Designing an antibody against a PemK/MazF family toxin

How can one binder suit a surface that is both charged and greasy? This site, on a type II toxin-antitoxin system PemK/MazF family toxin from an Actinomycetes bacterium, mixes arginines and a lysine with exposed leucines. Charged groups need water or polar partners, while leucines favor nonpolar cover.

The target sequence is: MTMERGELFLAPFTYADLEGVKRRPVCAVSLSEFNRGPDVIVAMVTSSRARLQGPGLGDVLLSDWRSEGLLTASVVRTGRLQTMESRLLSARLGVLSERDAAVGGDALRGVLDLG

The starting antibody Fv, with its heavy and light chains, is: VH: DVQLQESGPSLVKPSQTLSLTCSVTGDFVTNDHWSWIRKFPGNRLEYMGYVFRNGGTFYNPSLKSRISITRDTSKNQYYLDLNSVTTEDTATYYCANGDVPYWGQGTLVTVSA VL: DIVLTQSPATLSVTPGNSVSLSCRASQSVEDHLHWYQQKSHESPRLLIKYVSELESGIPSRFSGSGSGTDFTLSINSVETEDFGMYFCQQNDGFSMTFGGGTKLEIK

Co-folded model of the target and the binder:
């Protein structure tokens, strides 16, 4: 079905020169109409202790991660965007709460300098 | 203070479905994510999957066509179903909670003709 | 999947001596590396979480260090109750994996 902005998924990540796959949470940030196509734009989600303790520009500490389907305290990194094929997103974890989505939208708009 | 107790058959025949129950006390099954982990003969550990606070699931890709994890909030239990078992599924099965898991007692399940 | 390689497979030690157990990850797990002890006929017991955070109730002779791909569990002055299996575990992401274990046995 059509992915919505603010939905959380697992996405496979591969680094160059490696065959390994690490599944990490990502947050869909693109418009529903865009998502009806083959691609989706996602922001990285991390539980890195460094990011939790020292968030940078565009990092959003999720207030409601427990109800959003995440395993532990997490940060949405709106400065780490990727376009991915929608078919590569495997498990739907949940969706950002209203307040986390609002903070995320503001952070993303700020990072992209969209006035 | 959370306690996890596995229950179910100790012997299952090949091609059948292995079904286990985890009874949770000291917390509500809706308040955390809950997993199944197994230990094979020879001490190899493998996570099998999770059921999350919101009821969603995540399965180890190596098992995803055979595994189902469900829960019953009224009984405060969650369950493992593993279809089409073979002798290679003989293992001690643990229920566990958390992303750095605390483990139940474990139950040995033997798959044998 | 991220492969965790533990070495040595078996470590023989006289009580009172100190030991170090190694866990190496096939790719970075940052600080999402944890250590468990499992004695015969018992379930795994969490010792150290996030590389170096000692779990409540675990003796201070246990410690952990490392980052990224290389991690060490140290036991200062091994006691007879410390013999058993030790596993490392990573949870960087949703797909947790475990090392093959190190058996700590009396010399």
């Amino acid at each position: 079905m059509t992915m919505e902005r603010g939905e959380l998924f697992l996405a496979p990540f591969t680094y160059a020169d490696l065959e390994g796959v690490k599944r990490r949470p990502v947050c869909a940030v693109s418009l529903s109409e865009f998502n009806r196509g083959p691609d989706v734009i996602v922001a990285m989600v991390t539980s890195s202790r460094a990011r939790l303790q020292g968030p940078g520009l565009g990092d959003v500490l999720l207030s409601d991660w427990r109800s959003e389907g995440l395993l532990t305290a997490s940060v949405v990194r709106t400065g780490r965007l990727q376009t991915m094929e929608s078919r590569l997103l495997s498990a739907r974890l949940g969706v950002l709460s209203e307040r986390d989505a609002a903070v995320g939208g503001d952070a993303l708009r700020g990072v992209l300098d969209l006035g | 203070d959370v306690q996890l107790q596995e229950s179910g058959p100790s012997l299952v025949k090949p091609s059948q479905t292995l079904s286990l129950t985890c009874s949770v006390t000291g917390d509500f099954v809706t308040n955390d994510h809950w997993s199944w982990i197994r230990k094979f003969p020879g001490n190899r550990l493998e996570y099998m999957g999770y059921v999350f606070r919101n009821g969603g699931t995540f399965y180890n890709p190596s098992l995803k066509s055979r595994i189902s994890i469900t829960r019953d909030t009224s009984k405060n239990q969650y369950y493992l179903d593993l279809n089409s078992v073979t002798t290679e599924d003989t293992a001690t099965y643990y229920c566990a909670n958390g992303d750095v898991p605390y483990w139940g007692q474990g139950t040995l399940v033997t798959v044998s003709a | 999947d991220i492969v965790l390689t533990q070495s040595p497979a078996t470590l023989s030690v006289t009580p009172g001596n100190s030991v170090s157990l190694s866990c190496r990850a096939s790719q970075s797990v940052e600080d999402h590396l944890h250590w468990y002890q499992q004695k015969s006929h018992e379930s795994p017991r969490l010792l150290i979480k996030y590389v170096s955070e000692l779990e409540s109730g675990i003796p201070s002779r246990f410690s952990g260090s490392g980052s990224g791909t290389d991690f060490t569990l140290s036991i200062n002055s091994v006691e007879t109750e410390d013999f058993g299996m030790y596993f490392c575990q990573q949870n960087d992401g949703f797909s947790m994996t475990f090392g093959g274990g190190t058996k700590l046995e009396i010399k």

Numbering runs sequentially along each chain, and antibody residues are marked heavy or light. All structures and effects on binding described here are computed predictions, and none is a laboratory measurement. Each design is built on, and compared with, the best design so far.

What does heavy H33R do in CDR-H1? Predicted affinity is lower. The histidine rests against target L71, but with arginine the complex cannot be modelled with confidence. A long, charged side chain probably makes a poor neighbor for that leucine.

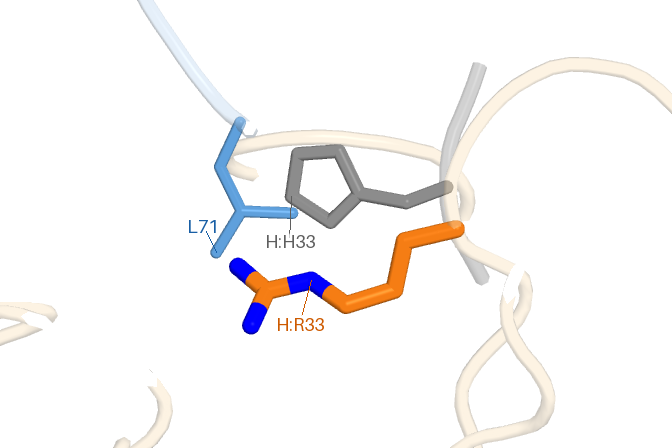
Heavy H33R is shown by target L71, with the old side chain gray, the new one orange and target residues blue, as in all the close-ups. These views use one predicted model apiece and draw its polar contacts as dashes; only those that persist from model to model count as bonds in the text.

How does heavy R53K fare in CDR-H2? Predicted affinity is about the same, so arginine stays. It packs against target W65 and R66, despite sharing the latter's charge, and hydrogen bonds to the L70 backbone. Lysine bonds to the target R66 backbone instead, and backbone bonds gained elsewhere may offset the lost packing.

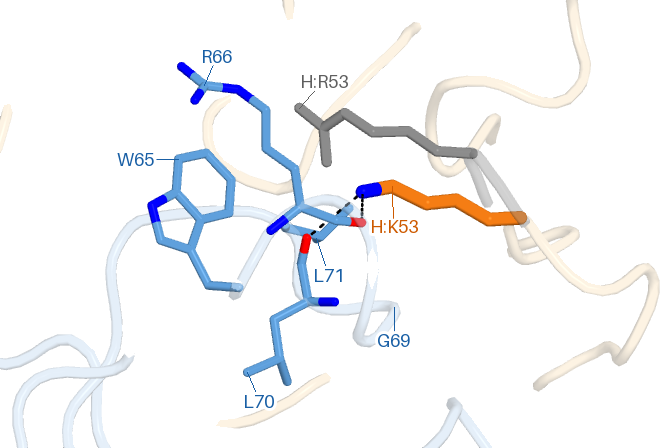
Heavy R53K is shown with target W65, R66 and L70.

What follows from light Q27F in CDR-L1? Predicted affinity hardly moves, and the edit is left behind. Glutamine lies against target K22, while phenylalanine reaches both K22 and Y15. Touching more of the target is evidently no guarantee of a gain.

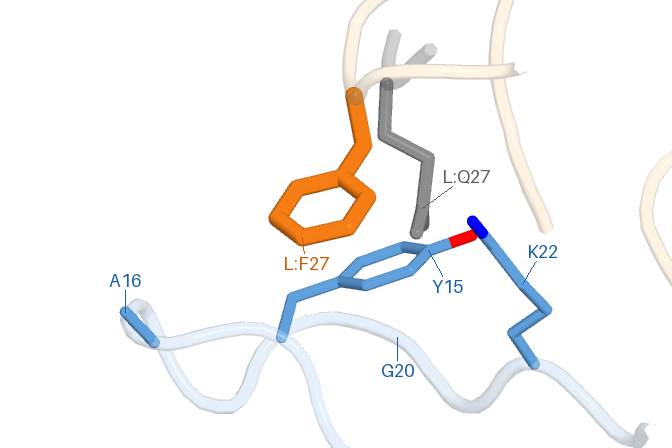
Light Q27F is shown with target Y15 and K22.

What about light F94H in CDR-L3? Predicted affinity falls. Phenylalanine contacts a nonpolar cluster of target L10, P25, L71 and L93, whereas the histidine design has no reliable placement. Its smaller, more polar ring is likely a poorer match for these residues.

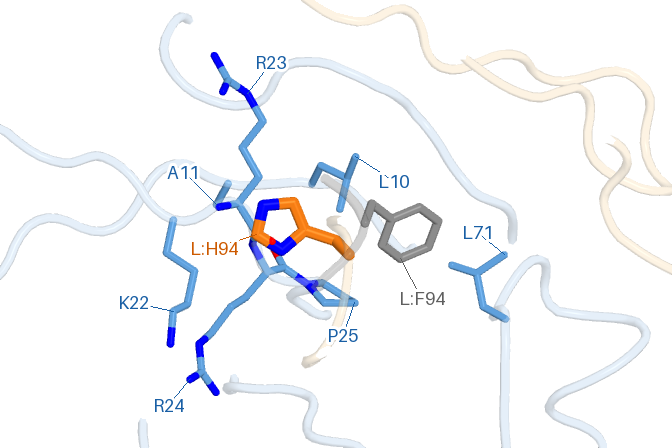
Light F94H, laid onto the earlier design's pose, is shown with target L10, P25 and L71.

How does CDR-L1 respond to light E30Y? The result is lower predicted affinity. Glutamate only grazes target R24 and S48, yet tyrosine leaves the binding arrangement uncertain. Losing a negative charge near an arginine may matter, though such faint contacts cannot establish the cause.

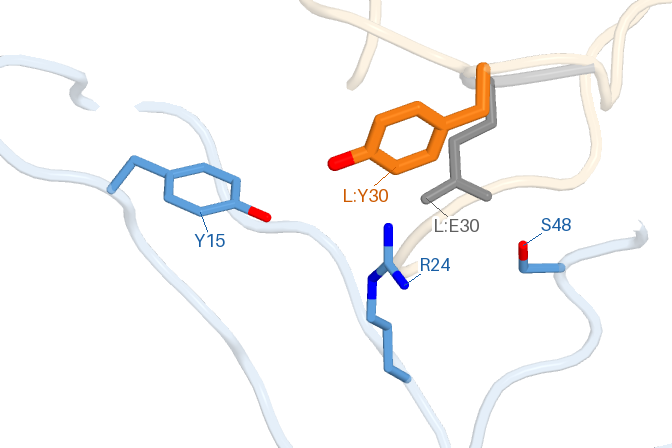
Light E30Y, laid onto the earlier design's pose, is shown with target R24 and S48.

What happens with light Y50T in CDR-L2? Predicted affinity drops. Tyrosine lies against target R49, and no dependable complex emerges with threonine. An aromatic face is a good partner for arginine's flat, charged end, and threonine is presumably too short to replace it.

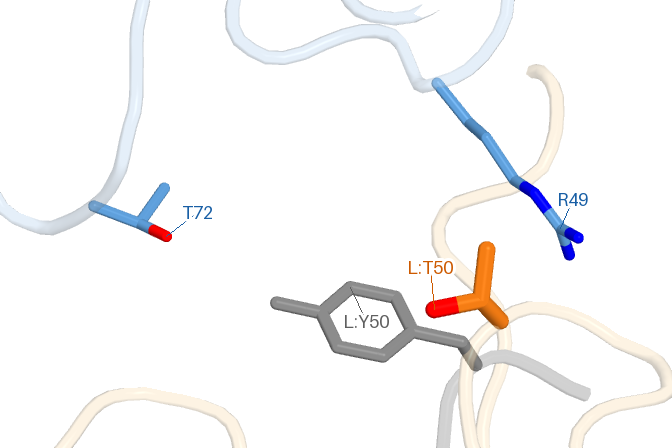
Light Y50T is shown with target R49 and T72.

Where does light D31W, in CDR-L1, take the design? It lowers predicted affinity. Aspartate also sits against target R49, while the tryptophan design cannot be docked with any certainty. The edit removes a complementary charge and adds considerable bulk, and either could be responsible.

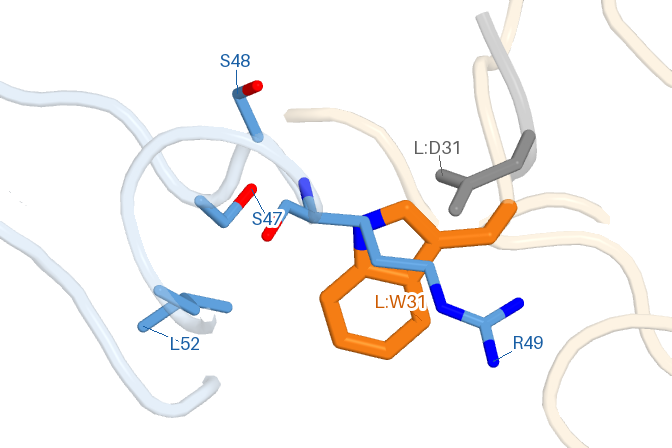
Light D31W is shown with target S47, S48 and R49.

What is the effect of light F94A? Predicted affinity is lower than with phenylalanine, and the modelled placement is doubtful. Alanine is nonpolar, but its lone methyl group probably cannot span target L10, P25, L71 and L93 as the ring does.

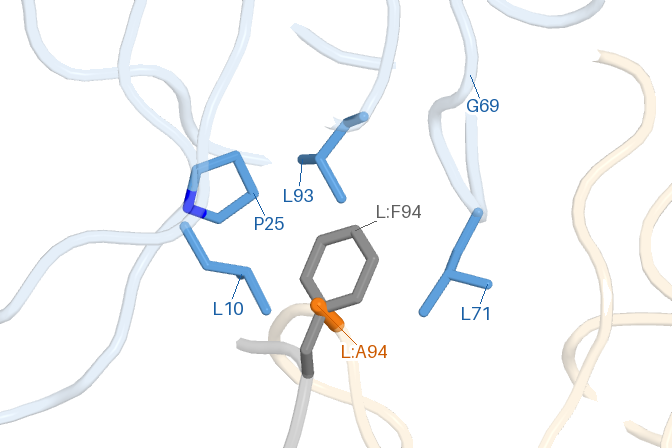
Light F94A is shown with target L10, P25, L71 and L93.

What comes of heavy N54G in CDR-H2? Predicted affinity goes down. Asparagine hydrogen bonds to the target L93 backbone, and with glycine there is no trustworthy model of the interface. Glycine has no side chain to make that bond and may also loosen the loop.

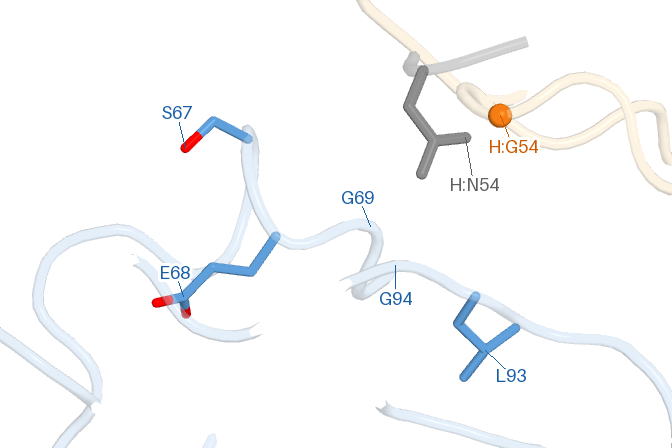
Heavy N54G is shown with target G69, L93 and G94.

How does light F94M compare? Predicted affinity is lower, and the fit to the target is unresolved. Methionine is sizeable and greasy, but also flexible. Taken with histidine and alanine, it suggests that the target's leucine and proline cluster prefers a broad, rigid, nonpolar ring.

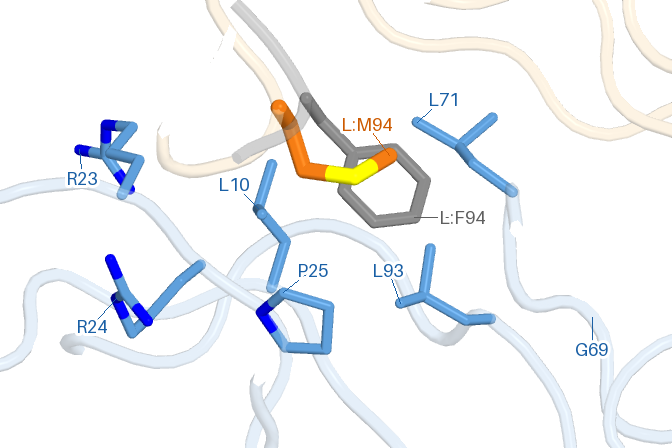
Light F94M is shown with target L10, P25, L71 and L93.

What does heavy H33V bring? Predicted affinity is higher, making this the best design so far. Valine packs against target L71 just as histidine does, although heavy F52 loses touch with target L93. A compact hydrocarbon plausibly suits the leucine better than polar histidine or charged arginine.

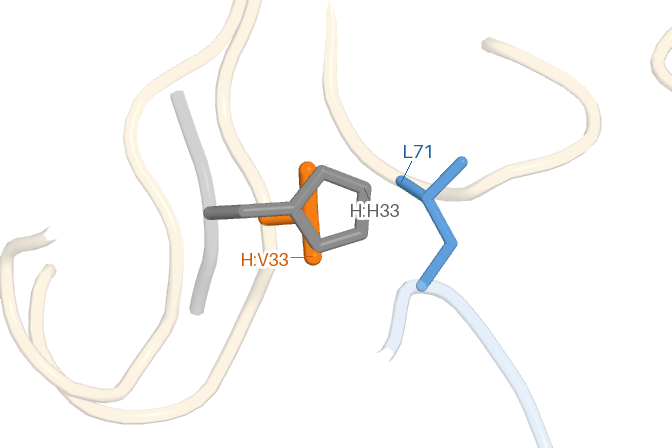
Heavy H33V is shown with target L71.

With valine in place, what does heavy P101E do in CDR-H3? Predicted affinity rises, and the edit is carried forward. Neither proline nor glutamate holds a steady contact with the target, but the antibody shifts position. Heavy F52 trades target L71 for A91 and L93, and heavy Y50 also leaves L71. Heavy R53 gives up target W65 and gains a bond to the R66 backbone. The benefit seems indirect, perhaps arising from a change in loop shape.

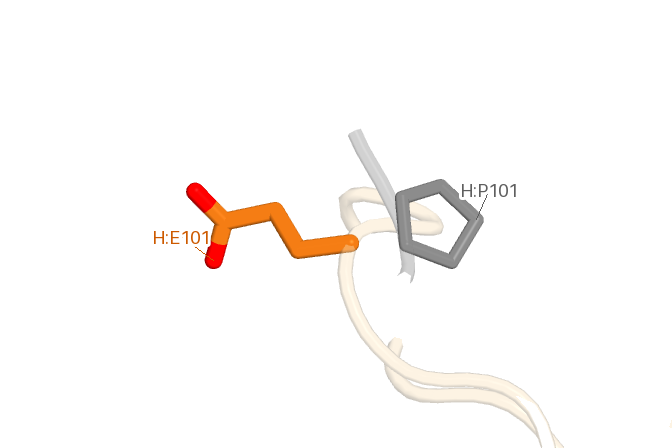
Heavy P101E is shown, with no target residue near enough to be drawn.

What does light S95Y do in CDR-L3? Predicted affinity is much lower. Serine brushes target Y15, V21, K22 and R23, whereas tyrosine finds no lasting contact. Light I2 comes away from target Y15, light Q27 from A16 and heavy F52 from A91, though some contacts form elsewhere. The large ring may disturb the seating of the neighboring loops.

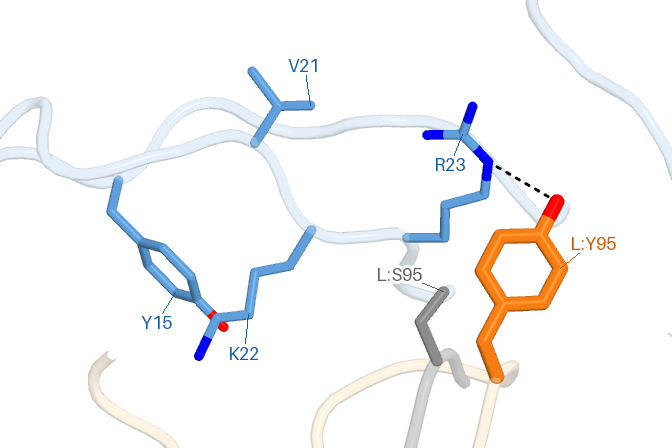
Light S95Y is shown with target Y15, V21, K22 and R23.

In the same loop, how does light G93D fare? Predicted affinity is higher, and aspartate joins the best design so far. Glycine only skims target R23 and R24, while aspartate packs against K22 and hydrogen bonds to the R23 backbone. Light S28 and D92 gain hydrogen bonds through their own backbones to target K22 and R24, respectively, as light I2 and Q27 release Y15. An acidic hydrogen bond acceptor seems well suited to this basic strand.

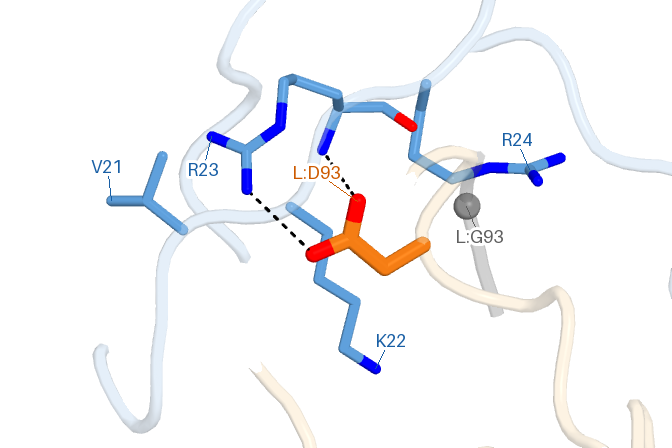
Light G93D is shown with target K22, R23 and R24.

And light D92S, next door? Predicted affinity is far lower. Aspartate packs against target K22 and forms a salt bridge with it, while serine retains only the backbone bond to R24. Losing the charge pair is the likely cause, and a new salt bridge from light E30 to target R24 does not make up the difference.

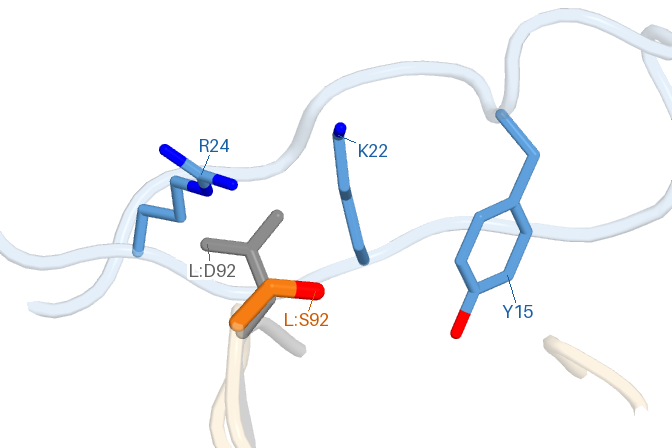
Light D92S is shown with target K22 and R24.

What results from heavy F52I in CDR-H2? Predicted affinity falls steeply. Phenylalanine covers target L10, A91 and L93, but isoleucine contacts G69 instead, and heavy N54 loses its bond to the target R92 backbone. Both side chains are hydrophobic, so the ring's reach and flat shape probably matter.

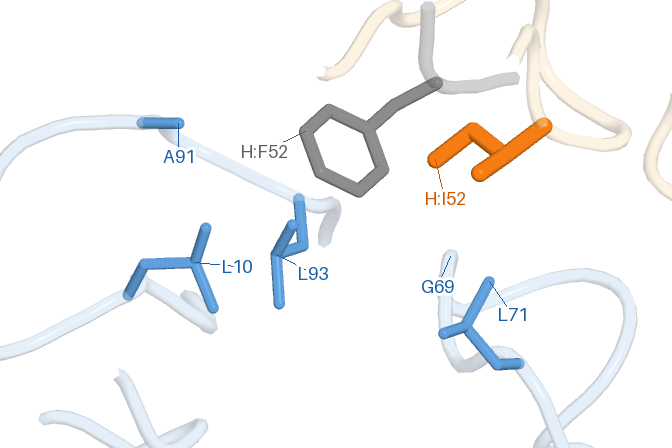
Heavy F52I is shown with target L10, G69, A91 and L93.

What does light E53F change in CDR-L2? Predicted affinity is essentially unchanged, and glutamate stays. It packs against target R49 and forms a salt bridge, whereas phenylalanine keeps only the packing. Light K49 also ceases to sit near the like-charged target R49. That relief, or the ring's contact with arginine, may balance the lost bridge.

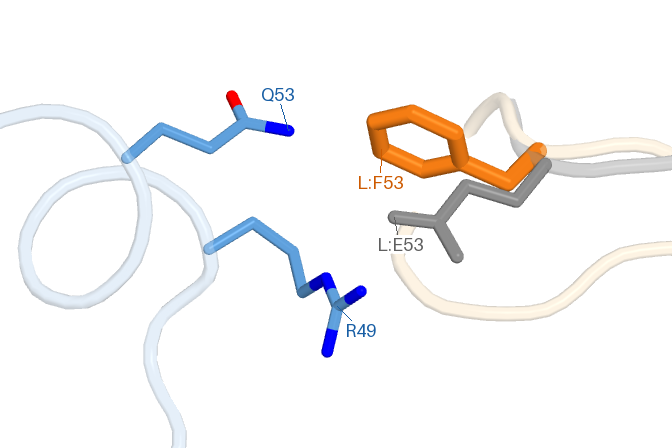
Light E53F is shown with target R49 and Q53.

The best design overall carries heavy H33V + heavy P101E + light G93D. Its predicted affinity is far higher than that of the starting antibody, and its interface is modelled with confidence.

Its sequence is: VH: DVQLQESGPSLVKPSQTLSLTCSVTGDFVTNDVWSWIRKFPGNRLEYMGYVFRNGGTFYNPSLKSRISITRDTSKNQYYLDLNSVTTEDTATYYCANGDVEYWGQGTLVTVSA VL: DIVLTQSPATLSVTPGNSVSLSCRASQSVEDHLHWYQQKSHESPRLLIKYVSELESGIPSRFSGSGSGTDFTLSINSVETEDFGMYFCQQNDDFSMTFGGGTKLEIK

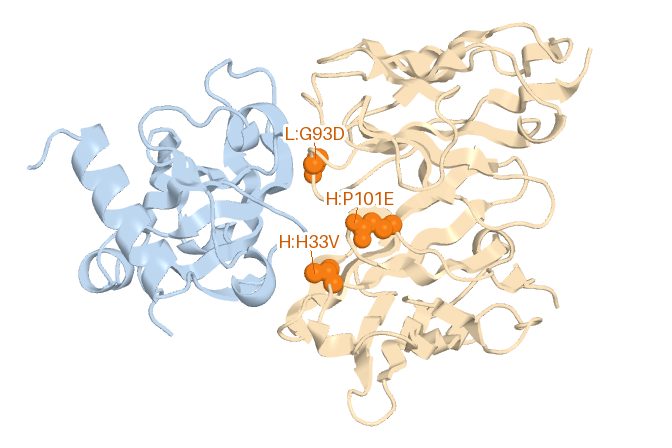
The final complex is shown with the target pale blue, the binder pale orange and the side chains that differ from the start as orange spheres.

So what does this target want? Over its nonpolar patch, the predictions favor phenylalanine at light 94 and heavy 52, with a compact valine at heavy 33 against target L71. Along the basic strand from target K22 to R24, they favor aspartate at light 92 and 93. Around target R49, they favor light Y50 and D31, while light 53 accepts either glutamate or phenylalanine. Heavy N54 and R53 supply hydrogen bonds to the target backbone, with lysine also tolerated at heavy 53. Glutamate is preferred to proline at heavy 101, apparently for an indirect reason.

The predictions argue against arginine beside target L71, smaller or more flexible substitutes for the contacting aromatic rings, and removing either the heavy N54 side chain or the light D92 charge. They also disfavor bulky aromatics at light 30, 31 and 95.